# Nanobody mutations against a Clostridioides difficile regulator

The target was a helix-turn-helix transcriptional regulator from Clostridioides difficile.

Target sequence: NGYKRQHVLYAWRNNMEYKKQLFVDIGKRLKICRNELNLTQEEFAEILGISLTYYGQIERGMNGPSLEKILLLYLKLNIDPTYLITGKVFYNLDVDVLLENCQSDKKHAFEQLIKNAINLLK

Starting nanobody, numbered sequentially: QVQLVESGGGLVRTGGSLRLSCAASGSISSGSAFKWYRQAPGLQREWIATIVGPDTINYASSVEGRFTGSRENEETVYLYLNNLEPEDTAVYYCEVKLIGLGISYWGQGTQVTVSS

The predicted pose of the binder on its target:
Amino acid sequence: NGYKRQHVLYAWRNNMEYKKQLFVDIGKRLKICRNELNLTQEEFAEILGISLTYYGQIERGMNGPSLEKILLLYLKLNIDPTYLITGKVFYNLDVDVLLENCQSDKKHAFEQLIKNAINLLK
Amino acid sequence: QVQLVESGGGLVRTGGSLRLSCAASGSISSGSAFKWYRQAPGLQREWIATIVGPDTINYASSVEGRFTGSRENEETVYLYLNNLEPEDTAVYYCEVKLIGLGISYWGQGTQVTVSS
């Protein structure tokens, strides 16, 4: 029936666009990380054990890195898989370190600010 | 937050050696790389080494073979400068790059002077 078929085509098209964007975003993030590490595409490909051509395709978003290559990027280059795949950076505030750097007469106010911020996110 | 202190610079003769160190104070979140730079008078700061881990170290061609980096732990790296020439005279800087975050912390620098 027409409605059911049109619904399936909409969902399939959206999945294709998401996958295209996923590979593009991973490639962009890999290029950023590679430049931060002062590595050429050839050096990056060598570390991953893949051809320069294949790595170039990954950076351009034409292919995605395999799960094994994502693990190598983490183990050898300190590239966080969560950042690479999602673009999200999970930042854990170390409240104890922040309090060490806080003036003693302001510690209570700082703690209340942090507690209030956490409560707003619930 | 992270503060970096370079040390080990000084005056040496041509052909001499030095060991520079960079020590971070404060917590370094995961996903960091240490980088060494130098800046000679009147010139732009030059990247010379990136130290990610014990076996993952990359060098600029200008120093490869003469300089050796190492990472002792999450907070400390060394740069061994060998066979120094007067052209190596510069202030040497350490940077910690938080990979993916776009955040960098810099040290104050340590002077290396190579006399003829």

All structures and binding effects described here came from computation rather than measurement.

## CDR1 and CDR3 near target E36 and N78

The first candidate carried S32→R + G100→S. The backbones of binder S32 and G100 had hydrogen-bonded to target N78 and E36, respectively. The predicted effect was strongly negative relative to the starting design. No reliable pose emerged, so neither mutation could be singled out.

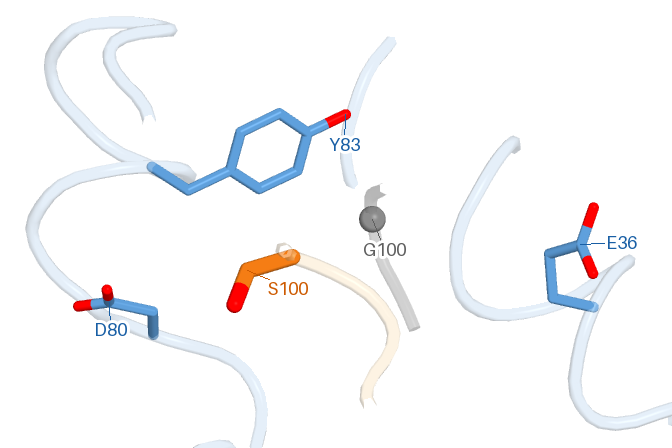
G100→S with target E36, D80 and Y83; in close-ups, old side chains are gray, new ones orange and target residues blue. Here and below, any dashes link polar atoms that lie close in one sampled model; a bond that most other predictions lack is treated as absent in the text.

K97→Q + G102→P altered a lysine that lay against target E36 and a glycine that grazed it. The pair was predicted to impair binding severely, and the binder could not be placed with confidence. Proline may have constrained CDR3, although its effect was not isolated.

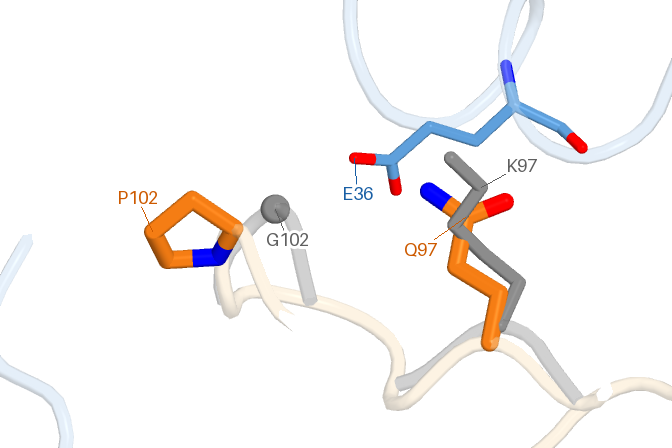
K97→Q + G102→P with target E36, the variant laid onto the earlier design's pose.

In A33→L + I99→S, the alanine had only brushed target L37, whereas the isoleucine had packed against target C33, L37 and N78. This candidate was expected to be a much weaker binder. Its pose was uncertain; lost hydrophobic packing at 99 or crowding at 33 could have been responsible.

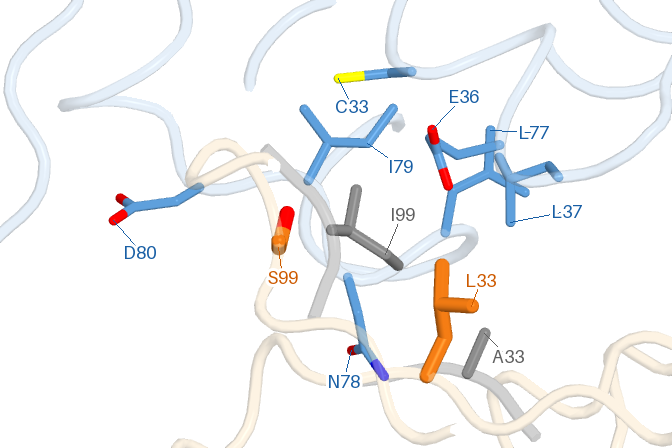
A33→L + I99→S with target C33, E36, L37 and L77 through D80.

I99→L + G102→A replaced the same isoleucine and the glycine beside target E36. The predicted effect was negative, leaving the starting design as the running best. A102 still grazed E36, but L99 packed only against target L37, suggesting that isoleucine's branching fitted this patch better.

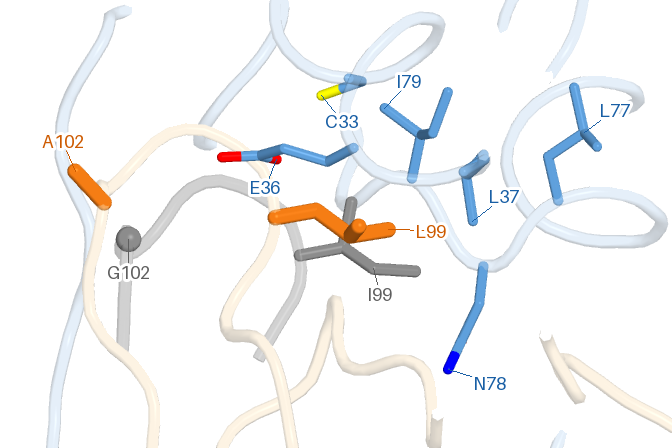
I99→L + G102→A with target C33, E36, L37, L77, N78 and I79.

## The target's N38 loop and nearby helices

G31→S + N58→K changed a glycine at the edge of target N78 and an asparagine that bonded to the target N38 backbone and contacted L39. The pair was predicted to improve binding and became the running best. K58 preserved those contacts and added a salt bridge to target E43, while S31 hydrogen-bonded to the N78 backbone. New bonds also ran from the backbones of binder S30 and V52 to N78, and from that of G102 to target E36. Charge pairing and added hydrogen bonds may both have contributed.

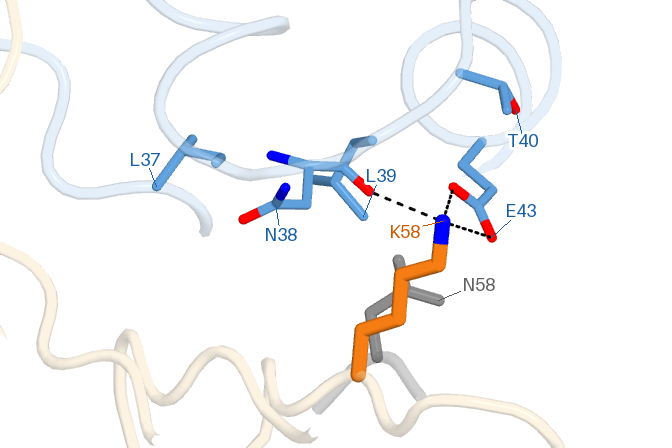
N58→K with target L37, N38, L39, T40 and E43.

K35→W replaced a lysine that hydrogen-bonded to target N38 and the E36 backbone. It was predicted to be damaging. W35 packed against target E36 and L37 but made neither bond. Despite some new contacts elsewhere, binder W47 lost its hold on N38, and T50 lost a bond to the L37 backbone. The bulky ring probably disrupted this polar network.

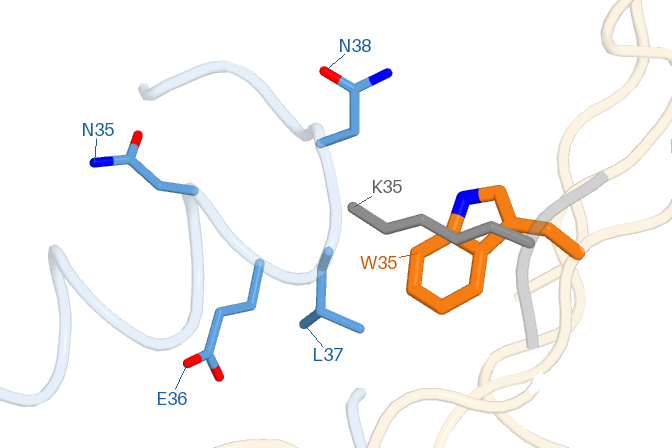
K35→W with target N35, E36, L37 and N38.

Binder K97, which rested against target E36 without a salt bridge, was next changed by K97→L. The mutation was predicted to be advantageous and was carried forward. L97 still packed against E36, binder V52 gained target L37, and binder L101 exchanged target Y91 for Y83. Leucine may have supplied the same packing without a partly buried charge.

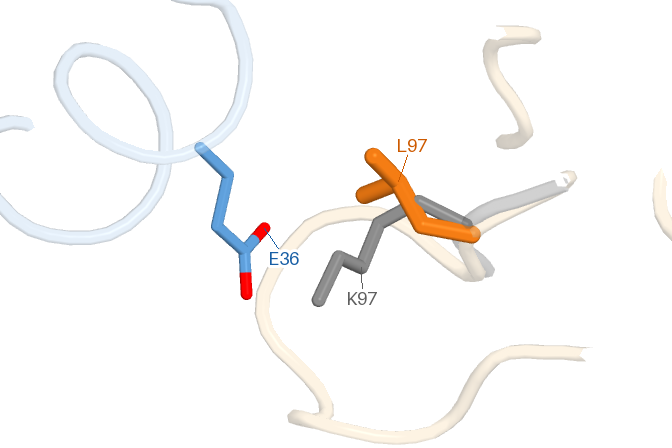
K97→L with target E36, the old binder laid onto the new pose.

T56→I + L98→R involved a threonine bonded to the target K76 backbone and a leucine in marginal contact with target E36. Expected to be a stronger binder, this candidate became the running best. I56 traded the hydrogen bond for packing against target I47 and L77, while R98 only skimmed target E36, V89, F90 and Y91. Binder S30 lost its bond to target N78. The new hydrophobic contact was the likelier benefit, but the mutations were not separated.

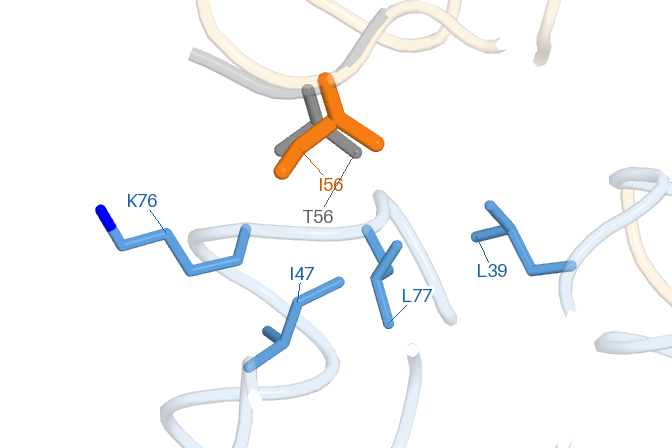
T56→I with target L39, I47, K76 and L77.

## Binder loops around target N78 and Y83

S30→I + P54→R changed a serine that grazed target N78 and a proline with no persistent target contact. The pair was predicted to be tolerated, without gain, and was not retained. I30 packed against target Y74, R54 found no steady partner, and binder V52 lost its backbone bond to N78. These changes may have offset each other.

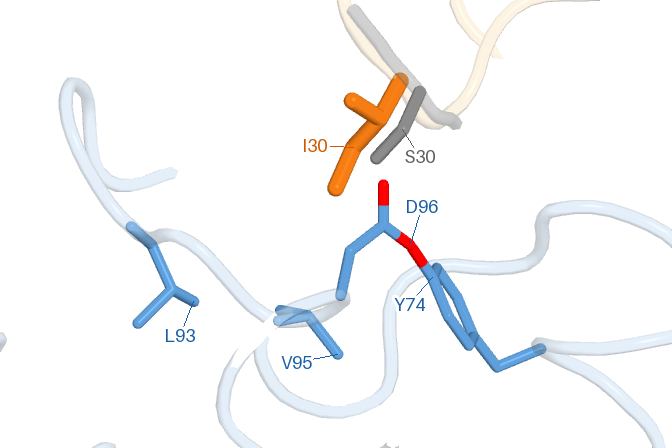
S30→I with target Y74, L93, V95 and D96.

G100→N added a side chain where the binder backbone now bonded to both target E36 and Y83. It was predicted to impair binding greatly. N100 lay against target D80 and Y83 but formed neither bond, and binder S31, S32 and V52 all lost their bonds to target N78. Glycine's small size or flexibility apparently let the loop sit close, with consequences beyond CDR3.

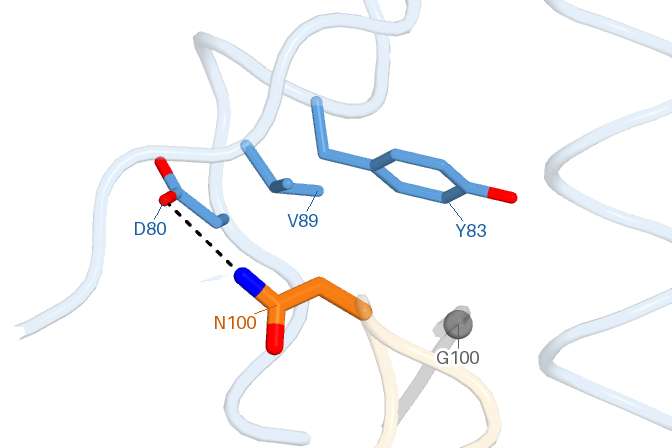
G100→N with target D80, Y83 and V89, the old binder laid onto the new pose.

S32→Y enlarged a residue whose backbone bonded to target N78. The predicted effect was neutral, and the running best stood. Y32 kept that bond, probably because it did not require a particular side chain. Binder P54 gained packing against target K76, while S31 and V52 lost their bonds to N78.

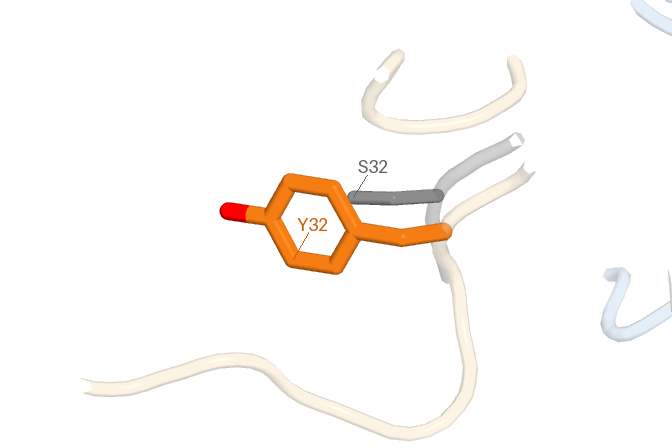
S32→Y, with no target residue close enough to be drawn.

In T50→Q + G100→S, the threonine had contacted target L37 and hydrogen-bonded to N38, and the glycine had bonded to target E36 and Y83. The combination was predicted to be highly damaging. The pose shifted, with Q50 bonding to the L37 backbone and S100 bonding to the target D80 backbone and resting on Y83. Binder K35 lost N38, and the CDR1 bonds rearranged. Either mutation could have displaced the binder.

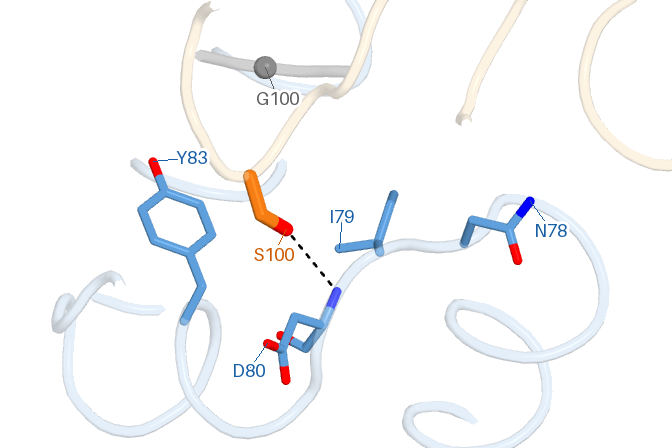
G100→S with target N78, I79, D80 and Y83, the old binder laid onto the new pose.

S30→R + G100→S paired that glycine substitution with replacement of the serine bordering target N78. A much weaker binder was expected. R30 formed hydrogen bonds to target Y74 and N78, and S100 kept the bond to target E36 but only packed against Y83. Binder L101 lost Y83, G102 lost its bond to E36, and V52 lost its bond to N78. The disturbance in CDR3 pointed to S100 as the likelier cause.

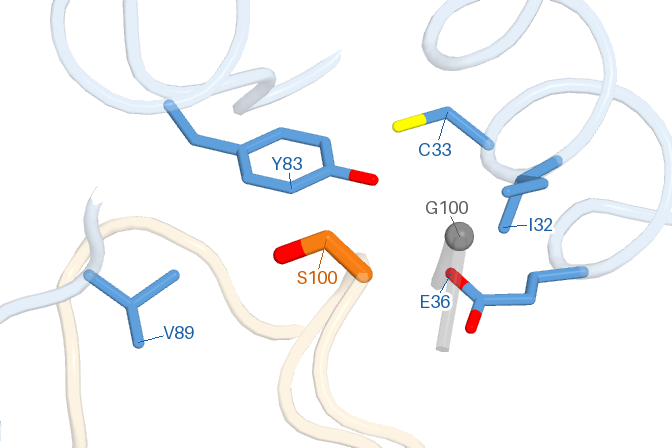
G100→S with target I32, C33, E36, Y83 and V89.

G100→A + L101→F changed the glycine bonded to target E36 and Y83 and the leucine packed against target Y83 and V89. The predicted effect was negative. A100 retained only the E36 bond and leaned on Y83, F101 contacted target V89 and Y91, and binder G102 lost its bond to E36. Even a methyl group may have crowded the loop, although phenylalanine could also have contributed.

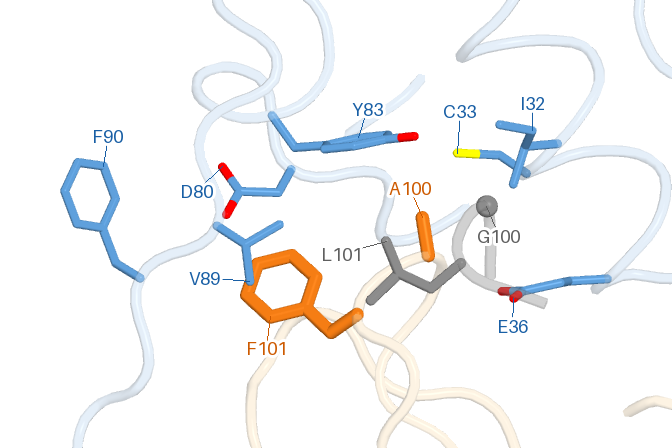
G100→A + L101→F with target I32, C33, E36, D80, Y83, V89 and F90.

S32→Y + P54→R combined mutations at the serine bonded to target N78 and the proline lacking a steady partner. Together they were predicted to be tolerated but no better, and were not kept. Y32 preserved the backbone bond, R54 again made no lasting contact, and binder V52 lost its bond to N78. Both side chains appeared peripheral.

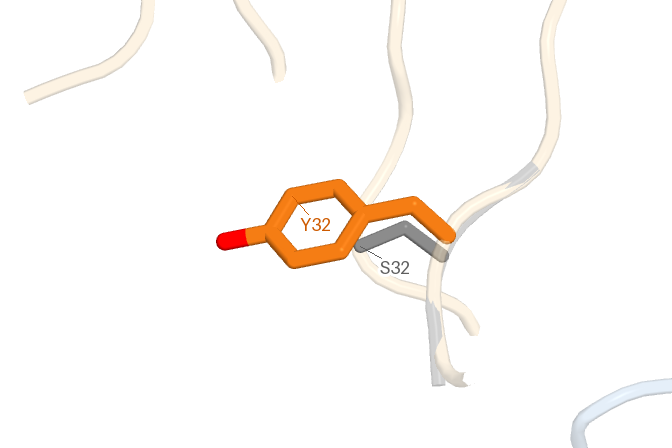
S32→Y, shown without target residues because none lies near enough.

K58→L + G100→N replaced the lysine that engaged target N38, L39 and E43, together with the glycine bonded to target E36 and Y83. The pair was predicted to impair binding severely and gave no dependable pose. Leucine could not form the E43 salt bridge, but N100 alone had already been strongly unfavorable, leaving the cost of L58 unknown.

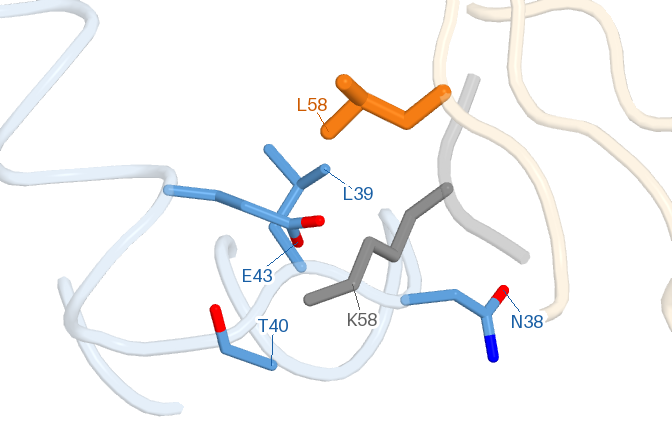
K58→L with target N38, L39, T40 and E43.

## The complete interface

The best design overall carried G31→S + T56→I + N58→K + K97→L + L98→R. It had a confidently modelled interface and was expected to be a much stronger binder than the starting nanobody.

Final sequence: QVQLVESGGGLVRTGGSLRLSCAASGSISSSSAFKWYRQAPGLQREWIATIVGPDIIKYASSVEGRFTGSRENEETVYLYLNNLEPEDTAVYYCEVLRIGLGISYWGQGTQVTVSS

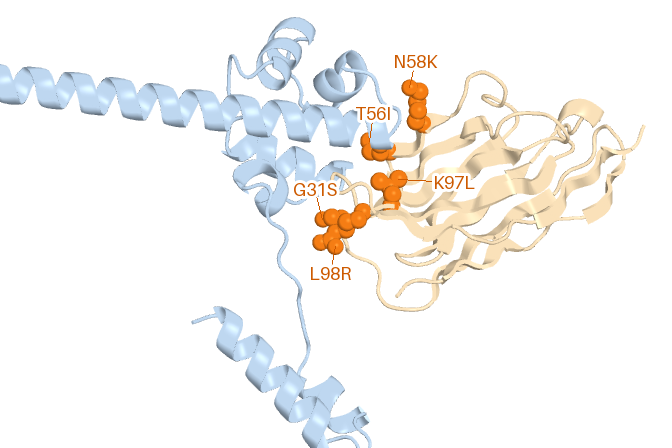
The final complex, with the target pale blue, the binder pale orange and side chains differing from the start as orange spheres.

The predictions favored a polar network around target E36 and N38, supplied by binder K35, W47 and T50, with K58 extending it to target E43. They favored aliphatic side chains alongside it: binder I99 against target C33, L37 and N78, V52 against L37 and L77, I56 against I47 and L77, L97 against E36, and L101 against Y83 and V89. Target N78 was held by hydrogen bonds from binder S31 and the backbones of S32 and V52. Binder positions 30, 32 and 54 accepted some larger residues without predicted gain.

Most consistently, the predictions favored glycine at binder position 100, whose backbone bonded to target E36 and Y83; every candidate with a side chain there fared worse. They also disfavored tryptophan at 35 and, on evidence from paired mutations only, replacement of T50, I99 or G102.